# Substitutions in a minibinder designed against MraZ

The target is the transcriptional regulator MraZ.

Target sequence: MFMGEYQHTIDSKGRMIVPAKFREGLGEQFVLTRGLDQCLFGYPMSEWKLIEEKLKALPLTKKDARAFTRFFFSGATECELDKQGRINIASPLLNYAKLEKECVVIGVSNRIELWSKEIWEQYVEEQEDSFAEIAENMIGFDI

Starting minibinder sequence: MTTEQIADLLILYLRRMAEREGRSITINPEAARAGAKELKADRKARERFMMEVLIDALENGKGGEELKAFLEANQ

Backbone model:
């Protein structure tokens, strides 16, 4: 699926080169939406259609479905790769993820994630510290 | 959801996250119940947790089936 970490920049028009390693798996058109922790999630169109079908099958309360749909689906936009392998990121998504110039694009199995480089570096550092602390207090490891 | 239901869901979710990292974990049920009480009292944290669970369920077939079974059993 998707794996690896790549650094790219967003130009003044809100365009970013998609890592070459990810282009075949994403296809010429794919979906970007809001992710958790102020990043964007990117899904191949085939995966996005499966996500939509699975949402219909989940036994969710009306409140949970409304909140999730509003967060995850209402911000979703279709992106199209241009001839140079770039996508144009919609302004609301740029603002949500604070994507201004330096970006990190990572592969996470079924999706890609687009991060501000600054936020990504903070996330990685904080997650390591928070995870170790939580593990000592709540979780035993069978290593 | 009750505190017990939130605790069971927290255990399920944390095991799945550890599994994705190739790790085996044991979760103390009493610690999970304490975390569930905190989630129940903190609406923003609980809503964030539910979003993480829902995204995981939607992306993963086996994980989605387990979450679906859990939600059906706990209505």
């Amino acid at each position: 699926m998707f794996m690896g970490e790549y650094q790219h920049t967003i130009d003044s028009k809100g365009r970013m080169i998609v890592p070459a390693k990810f282009r075949e798996g994403l296809g010429e058109q794919f979906v970007l939406t809001r992710g958790l922790d102020q990043c964007l999630f990117g899904y191949p169109m085939s995966e996005w259609k499966l996500i939509e079908e699975k949402l219909k099958a989940l036994p969710l309360t009306k409140k949970d479905a409304r909140a999730f749909t509003r967060f995850f689906f209402s911000g979703a936009t279709e992106c199209e790769l241009d001839k140079q392998g770039r996508i144009n990121i919609a302004s609301p998504l740029l603002n949500y993820a604070k994507l201004e110039k330096e970006c990190v694009v990572i592969g996470v199995s079924n999706r890609i994630e687009l991060w501000s480089k600054e936020i990504w570096e903070q996330y990685v550092e904080e997650q390591e510290d928070s995870f170790a602390e939580i593990a000592e207090n709540m979780i035993g490891f069978d290593i | 959801m009750t505190t017990e239901q939130i605790a069971d869901l927290l255990i399920l979710y944390l095991r799945r996250m550890a599994e994705r990292e190739g790790r085996s974990i044991t979760i103390n049920p009493e610690a999970a119940r304490a975390g569930a009480k905190e989630l129940k009292a903190d609406r923003k944290a609980r809503e964030r947790f539910m979003m993480e669970v829902l995204i995981d369920a939607l992306e993963n077939g086996k994980g989605g089936e387990e979450l679906k079974a859990f939600l059906e059993a706990n209505q």

All structures and binding effects described here are predicted by computation, and none has been measured.

1. The Ile25 to Leu variant, set against the starting design, is predicted to be a roughly equivalent binder. In this binder loop, isoleucine rests on target Phe141, whereas leucine meets target Ile139, as binder Leu14 now does too. One hydrophobic contact seems to replace another, and the starting design is retained.

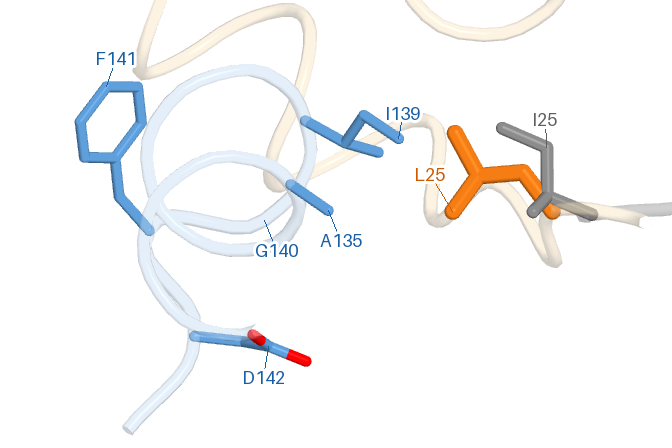
Ile25 to Leu, with the old side chain in gray, the new one in orange and target residues, including Ile139 and Phe141, in blue. Dashes in these pictures mark polar contacts in a single prediction; the discussion ignores those that don't recur across predictions.

2. With Glu59 to Asn included, the binder is expected to underperform the starting design. Glu59, in helix 3, hydrogen-bonds to target Tyr43, forms a salt bridge with target Arg111 and has a backbone hydrogen bond to target Asn110. The candidate cannot be placed reliably on the target, plausibly because a shorter, neutral side chain cannot sustain this network. Glu59 stays.

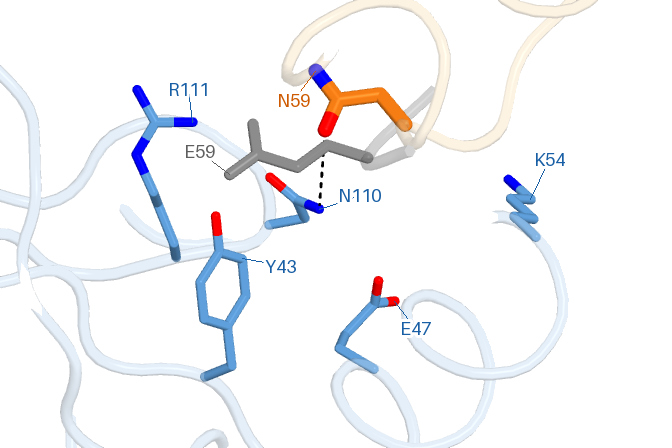
Glu59 to Asn, shown with target Tyr43, Asn110 and Arg111.

3. Against the starting design, the Glu21 to Thr variant wins on predicted affinity. Neither residue makes lasting contact with the target from this position in helix 1. Elsewhere, binder Leu67 replaces binder Leu58 against the target's own Leu58, and binder Glu72 leaves target Pro59. These shifts do not clearly explain the gain. The candidate becomes the best design so far.

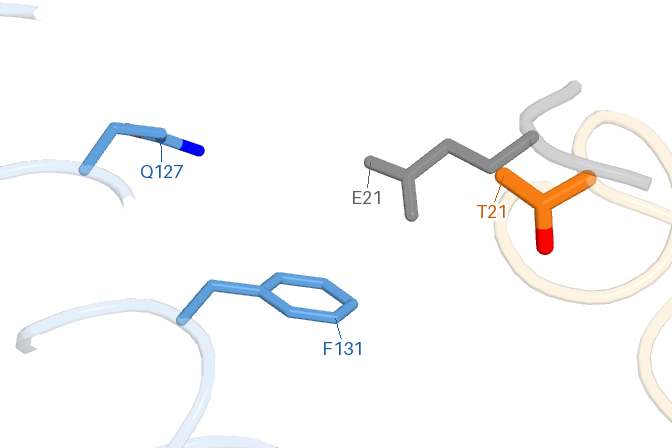
Glu21 to Thr, shown with target Gln127 and Phe131.

4. Per the model, Ile55 to Trp together with Asn60 to Gln lowers affinity sharply. Ile55, in helix 3, sits among target Leu36, Phe41, Phe68 and Phe72, while the binder's loop residue Asn60 only grazes target Lys54. No dependable binding arrangement emerges. Tryptophan may be too bulky for the hydrophobic site, but the two effects cannot be separated, and neither substitution is kept.

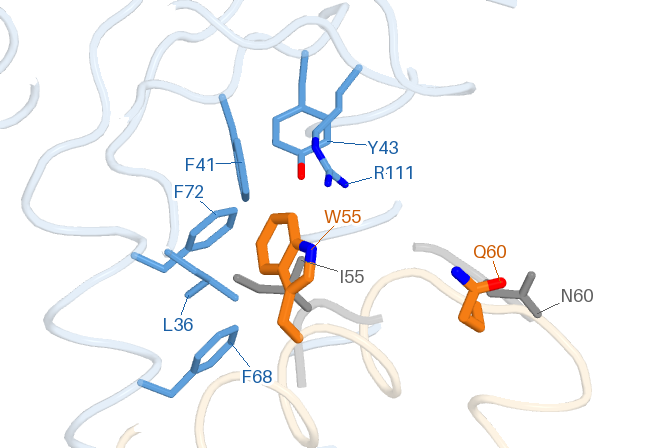
Ile55 to Trp and Asn60 to Gln, with target Leu36, Phe41, Phe68 and Phe72.

5. The variant combining Met51 to Tyr and Glu59 to His, set against the best design so far, is predicted to be a much weaker binder. In helix 3, Met51 lies against target Phe68 and Phe71, and Glu59 pairs with target Arg111. Where their replacements would sit is uncertain. A rigid ring in place of flexible methionine, the lost negative charge, or both could be responsible. The pair is discarded.

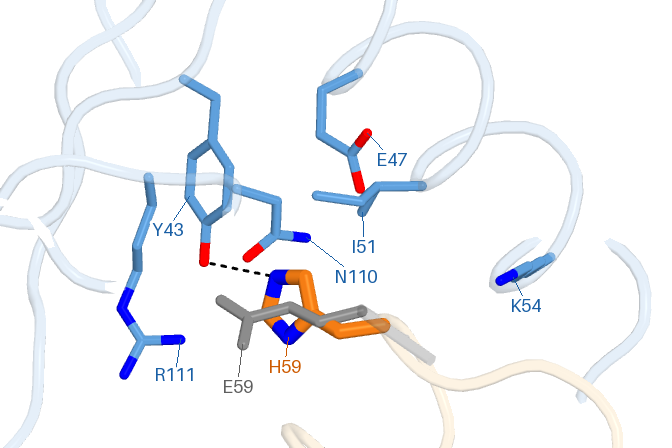
Glu59 to His, shown with target Tyr43, Asn110 and Arg111.

6. As long as Glu52 to Leu is included, the binder is expected to fall far short of the best design so far. Leucine preserves this helix 3 position's contact with target Leu36 and adds target Phe131, while binder Asp42 gains a hydrogen bond to target Ser130. However, binder Arg48, Ile55 and Leu67 lose their packing with target Leu36, Phe72 and Leu58, respectively. Glutamate may help to position its neighbours, including Arg48 a turn away, and it is retained.

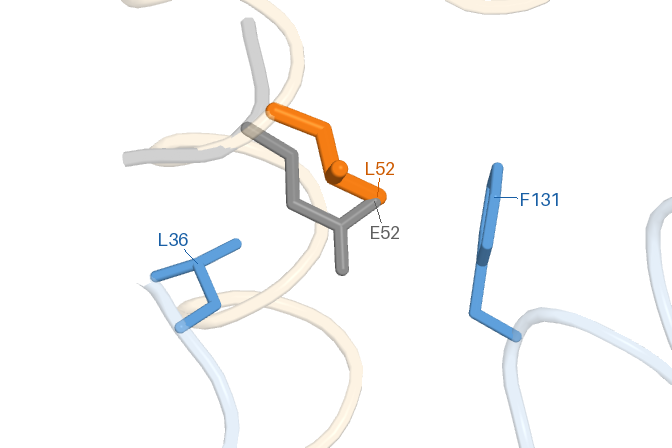
Glu52 to Leu, shown with target Leu36 and Phe131.

7. Against the best design so far, the binder's Leu58 to Gln variant loses heavily on predicted affinity. This helix 3 leucine nestles among target Ile51, Lys54, Leu55 and Phe68, with a backbone hydrogen bond to that lysine. Glutamine yields no trustworthy placement, probably because burying a polar amide in such nonpolar surroundings is costly. The leucine remains.

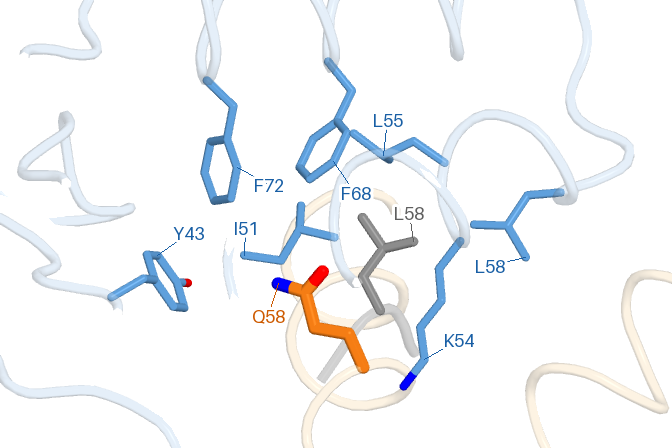
Binder Leu58 to Gln, with target Ile51, Lys54, Leu55 and Phe68.

8. Per the model, Gly61 to Asp together with Gly64 to His greatly boosts affinity. The two glycines of helix 4 scarcely reach the target. Asp61 now forms a salt bridge with target Lys54, while His64 hydrogen-bonds to that lysine's backbone and lies against target Lys54 and Leu58. Replacing glycine may also steady the helix. Neither substitution can be credited alone, and both are carried forward.

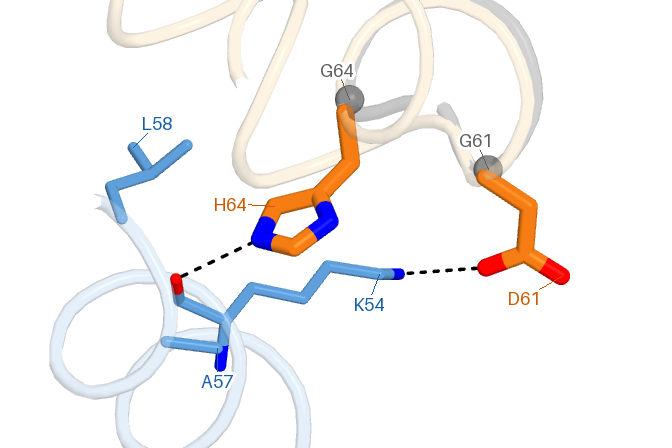
Gly61 to Asp and Gly64 to His, with target Lys54, Ala57 and Leu58.

9. The Glu59 to Trp variant, set against the best design so far, is a weaker binder in the prediction. From helix 3, the indole spreads over target Tyr43, Glu47, Trp48, Ile51 and Asn110, and the backbone hydrogen bond to Asn110 survives. The hydrogen bond to target Tyr43 and the salt bridge with target Arg111 disappear, and broader packing apparently cannot replace them. Glu59 is kept.

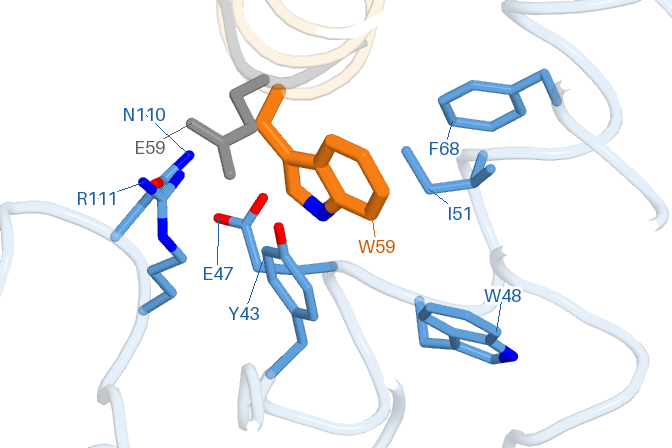
Glu59 to Trp, with target Tyr43, Glu47, Trp48, Ile51, Asn110 and Arg111.

10. With Phe49 to Leu included, the binder is expected to outbind the best design so far. Phenylalanine at this helix 3 position has no stable contact with the target, whereas leucine settles against target Phe131. Binder Leu14 also reaches target Ala135. The smaller, still hydrophobic side chain seems to fit better beside the target's ring, and Leu49 is adopted.

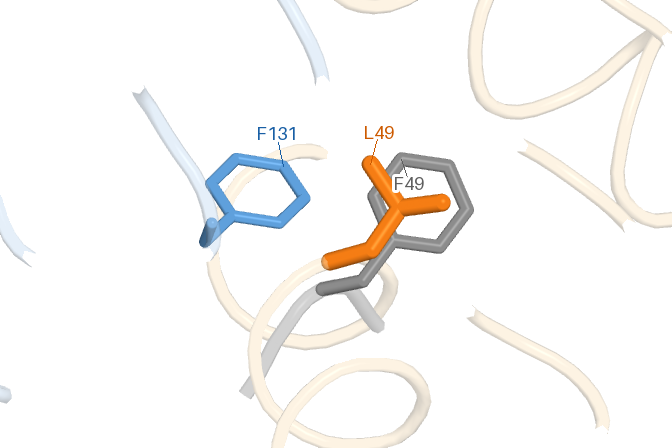
Phe49 to Leu, shown with target Phe131.

11. Against the best design so far, the variant with Ile11 to Val and Glu59 to Arg loses on computed affinity. Position 11, in helix 1, has no persistent target contact in either form. Arg59 still touches target Asn110 but gives up the glutamate's hydrogen bonds and brings a positive charge close to target Arg111. Repulsion in place of a salt bridge is a plausible cause, although a contribution from Val11 cannot be excluded. Both are dropped.

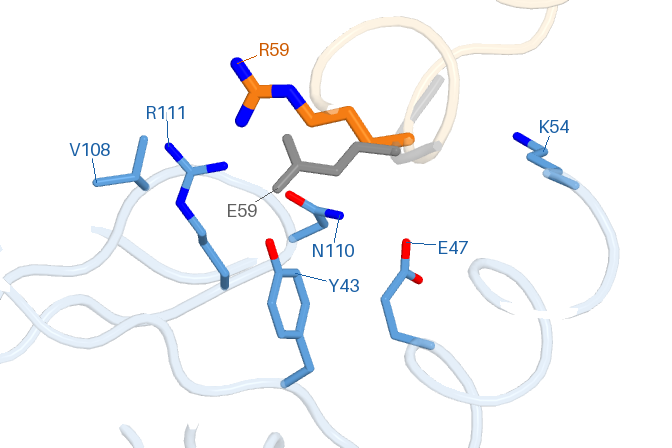
Glu59 to Arg, shown with target Tyr43, Asn110 and Arg111.

12. Per the model, Leu49 to Phe combined with Glu52 to Arg probably lowers affinity. In helix 3, position 49 loses target Phe131, while Arg52 stays against target Leu36 and adds a salt bridge with target Asp37. Binder Leu14 parts from target Ala135, and binder Arg48 from target Leu36. Undoing the favorable leucine could account for the decline, which leaves the effect of Arg52 unresolved. Neither is retained.

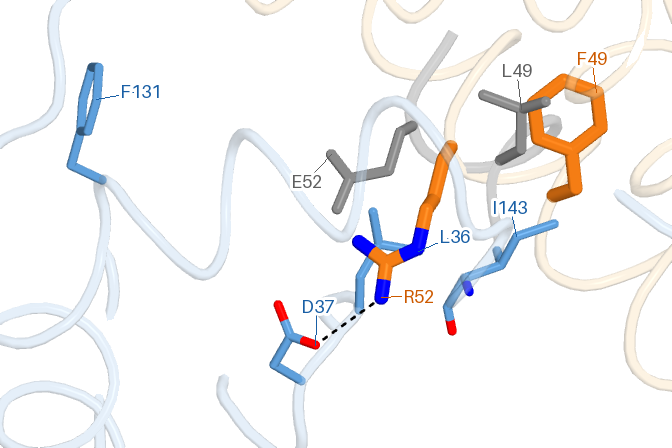
Leu49 to Phe and Glu52 to Arg, with target Leu36, Asp37 and Phe131.

13. The Glu59 to Trp variant, now made in the design carrying Leu49, is predicted to be a far weaker binder than that design. Tryptophan again covers target Tyr43, Glu47, Trp48, Ile51 and Asn110, but here all the glutamate's polar bonds are lost, including the backbone bond to Asn110. This suggests that the site rewards charge and hydrogen bonding over bulk, and Glu59 stays.

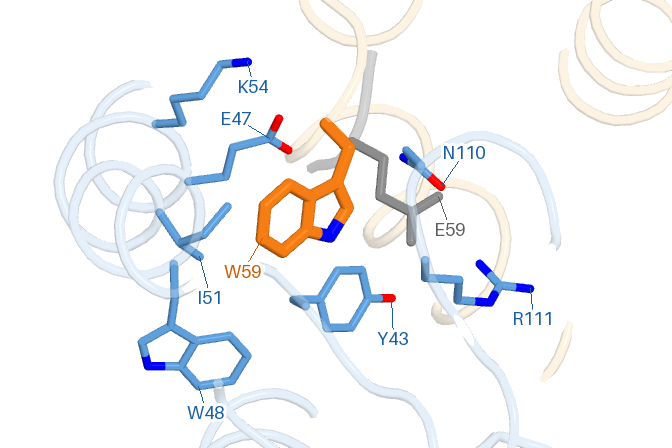
Glu59 to Trp, with target Tyr43, Trp48, Asn110 and Arg111.

14. As long as Arg48 to His and Gln75 to Glu are included, the binder is expected to underperform the best design so far. Arg48, in helix 3, leans on target Leu36 and forms a salt bridge with target Asp37; histidine meets target Phe131 instead. The binder's terminal residue 75 merely brushes target Pro59 either way. Binder Ile25, Leu54 and Ile55 also lose packing. The missing salt bridge may matter, but neither substitution is isolated, and both are set aside.

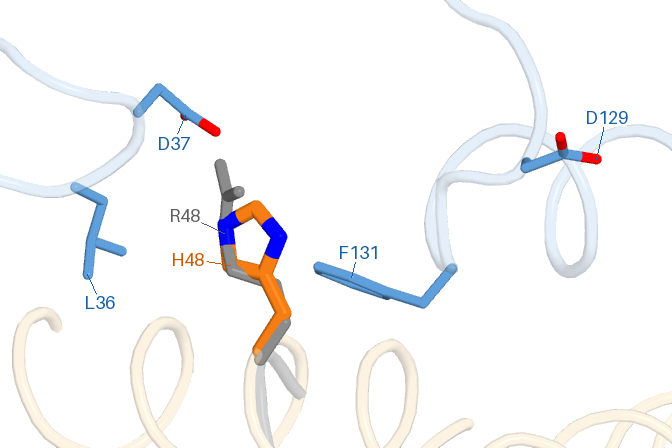
Arg48 to His, shown with target Leu36, Asp37 and Phe131.

15. Against the best design so far, the Ala32 to Tyr variant loses on modelled affinity. Alanine in helix 2 hardly reaches target Met138, whereas tyrosine presses against it, and binder Glu38 and Leu39 gain contact with target Ile134. Meanwhile, binder Leu54 and Ile55 separate from target Leu60 and Phe72, respectively. Closer contact at helix 2 may come at the expense of helix 3. Ala32 remains.

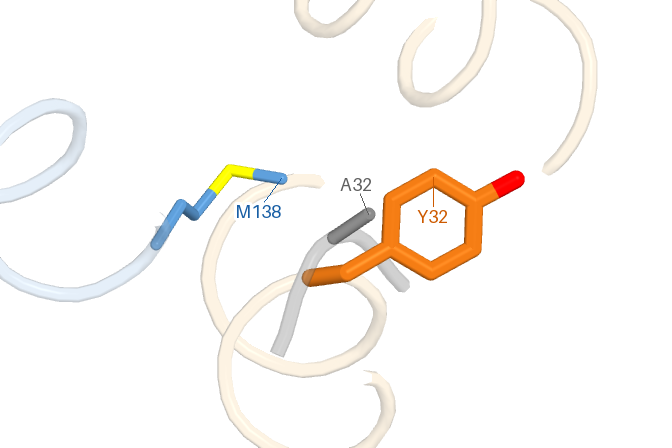
Ala32 to Tyr, shown with target Met138.

16. Per the model, Ala45 to Met probably leaves affinity about the same. Alanine in helix 3 only skims target Phe131, while the longer methionine lies against both it and target Ile134. Binder Tyr13 gains a hydrogen bond to the backbone of target Ala132, but binder Leu10 and Ile25 lose target Met138 and Ile139, respectively. Gains and losses may cancel, and Ala45 is retained.

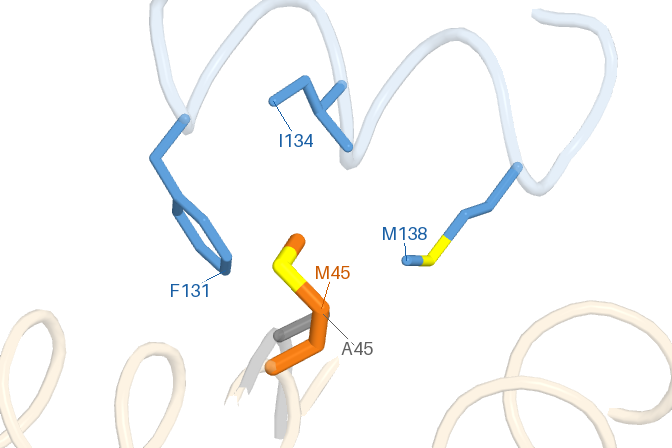
Ala45 to Met, shown with target Phe131, Ile134 and Met138.

17. The variant with Ala45 to Leu and Asp61 to Asn, set against the best design so far, is predicted to be a roughly equivalent binder. Leu45 extends from helix 3 to target Phe131, Ile134 and Met138, while in helix 4 a hydrogen bond replaces the salt bridge with target Lys54. The substitutions may each be neutral or may offset one another. Neither is carried forward.

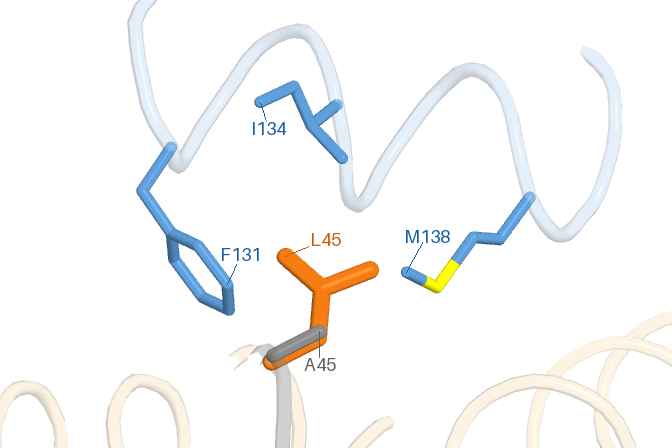
Ala45 to Leu, shown with target Phe131, Ile134 and Met138.

18. With Leu49 to Asp included, the binder is expected to trail the best design so far by a wide margin. Aspartate loses the leucine's hold on target Phe131, and binder Tyr13, Leu14 and Leu54 lose target Phe131, Ala135 and Leu60, respectively. A short, charged side chain is presumably a poor partner for the aromatic ring, with consequences beyond helix 3. Leu49 stays.

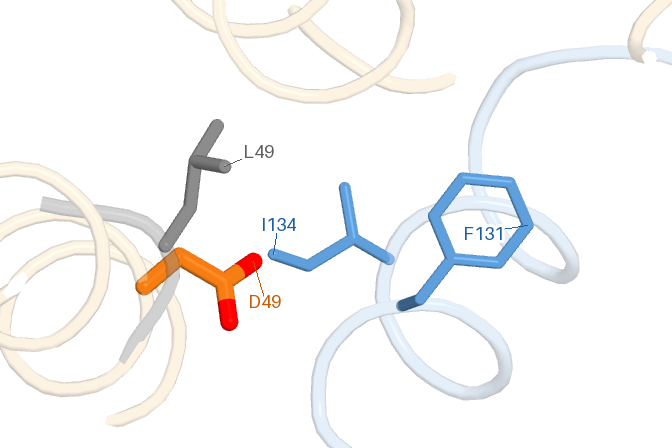
Leu49 to Asp, shown with target Phe131 and Ile134.

19. Against the best design so far, the Glu38 to Met variant roughly ties on predicted affinity. Glutamate in helix 2 has only marginal contact with target Ile134. Methionine reaches target Met138, but among other shifts binder Leu10 loses that same residue. The added hydrophobic contact seems to bring no net benefit, and Glu38 is kept.

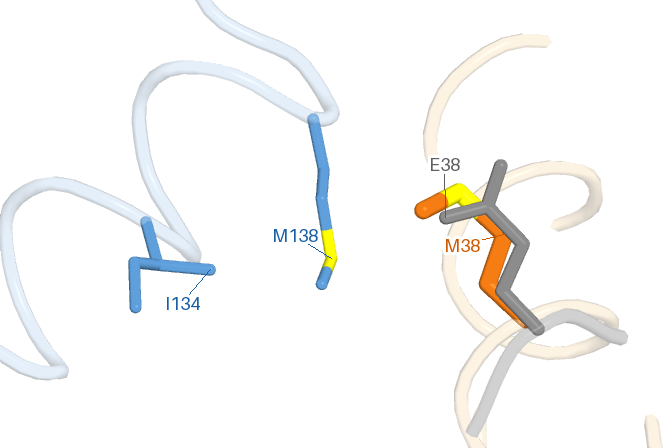
Glu38 to Met, shown with target Ile134 and Met138.

The best design overall is candidate 10, which carries Glu21 to Thr, Phe49 to Leu, Gly61 to Asp and Gly64 to His and is predicted to bind far better than the starting design.

Its sequence is: MTTEQIADLLILYLRRMAERTGRSITINPEAARAGAKELKADRKARERLMMEVLIDALENDKGHEELKAFLEANQ

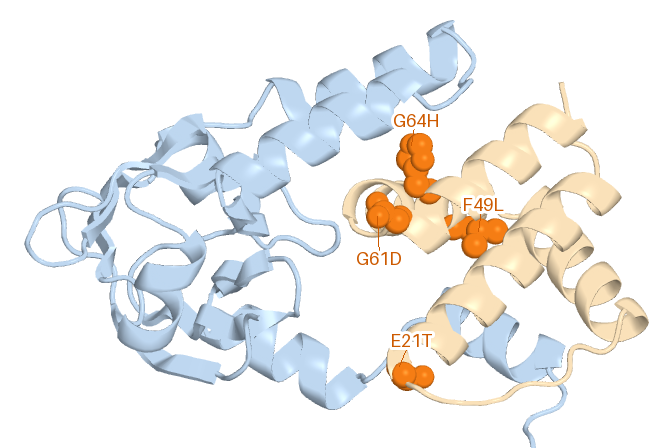
The whole final complex, with the target in pale blue, the binder in pale orange and the side chains that differ from the start as orange spheres.

The predictions favor a binder whose helix 3 presents aliphatic side chains to the hydrophobic face of MraZ. Binder Met51, Leu54, Ile55 and Leu58 surround target Phe68, and leucine at binder position 49 suits target Phe131 better than phenylalanine or aspartate. Charged residues border this core. Binder Glu59 engages target Tyr43, Asn110 and Arg111, and every candidate replacing it fares worse. Binder Arg48, paired with target Asp37, and binder Glu52, against target Leu36, also appear worth keeping.

In helix 4, the predictions prefer Asp61 and His64 together over glycines beside target Lys54 and Leu58. Binder Thr21 is favored too, without an evident explanation in the contacts. Extra hydrophobic bulk at binder positions 32, 38 and 45 brings no predicted gain. The clearest substitutions to avoid in the binder are glutamine at 58, aspartate at 49, leucine at 52 and loss of the carboxylate at 59, while large aromatics at 51 and 55 are suspect on the evidence of paired substitutions only.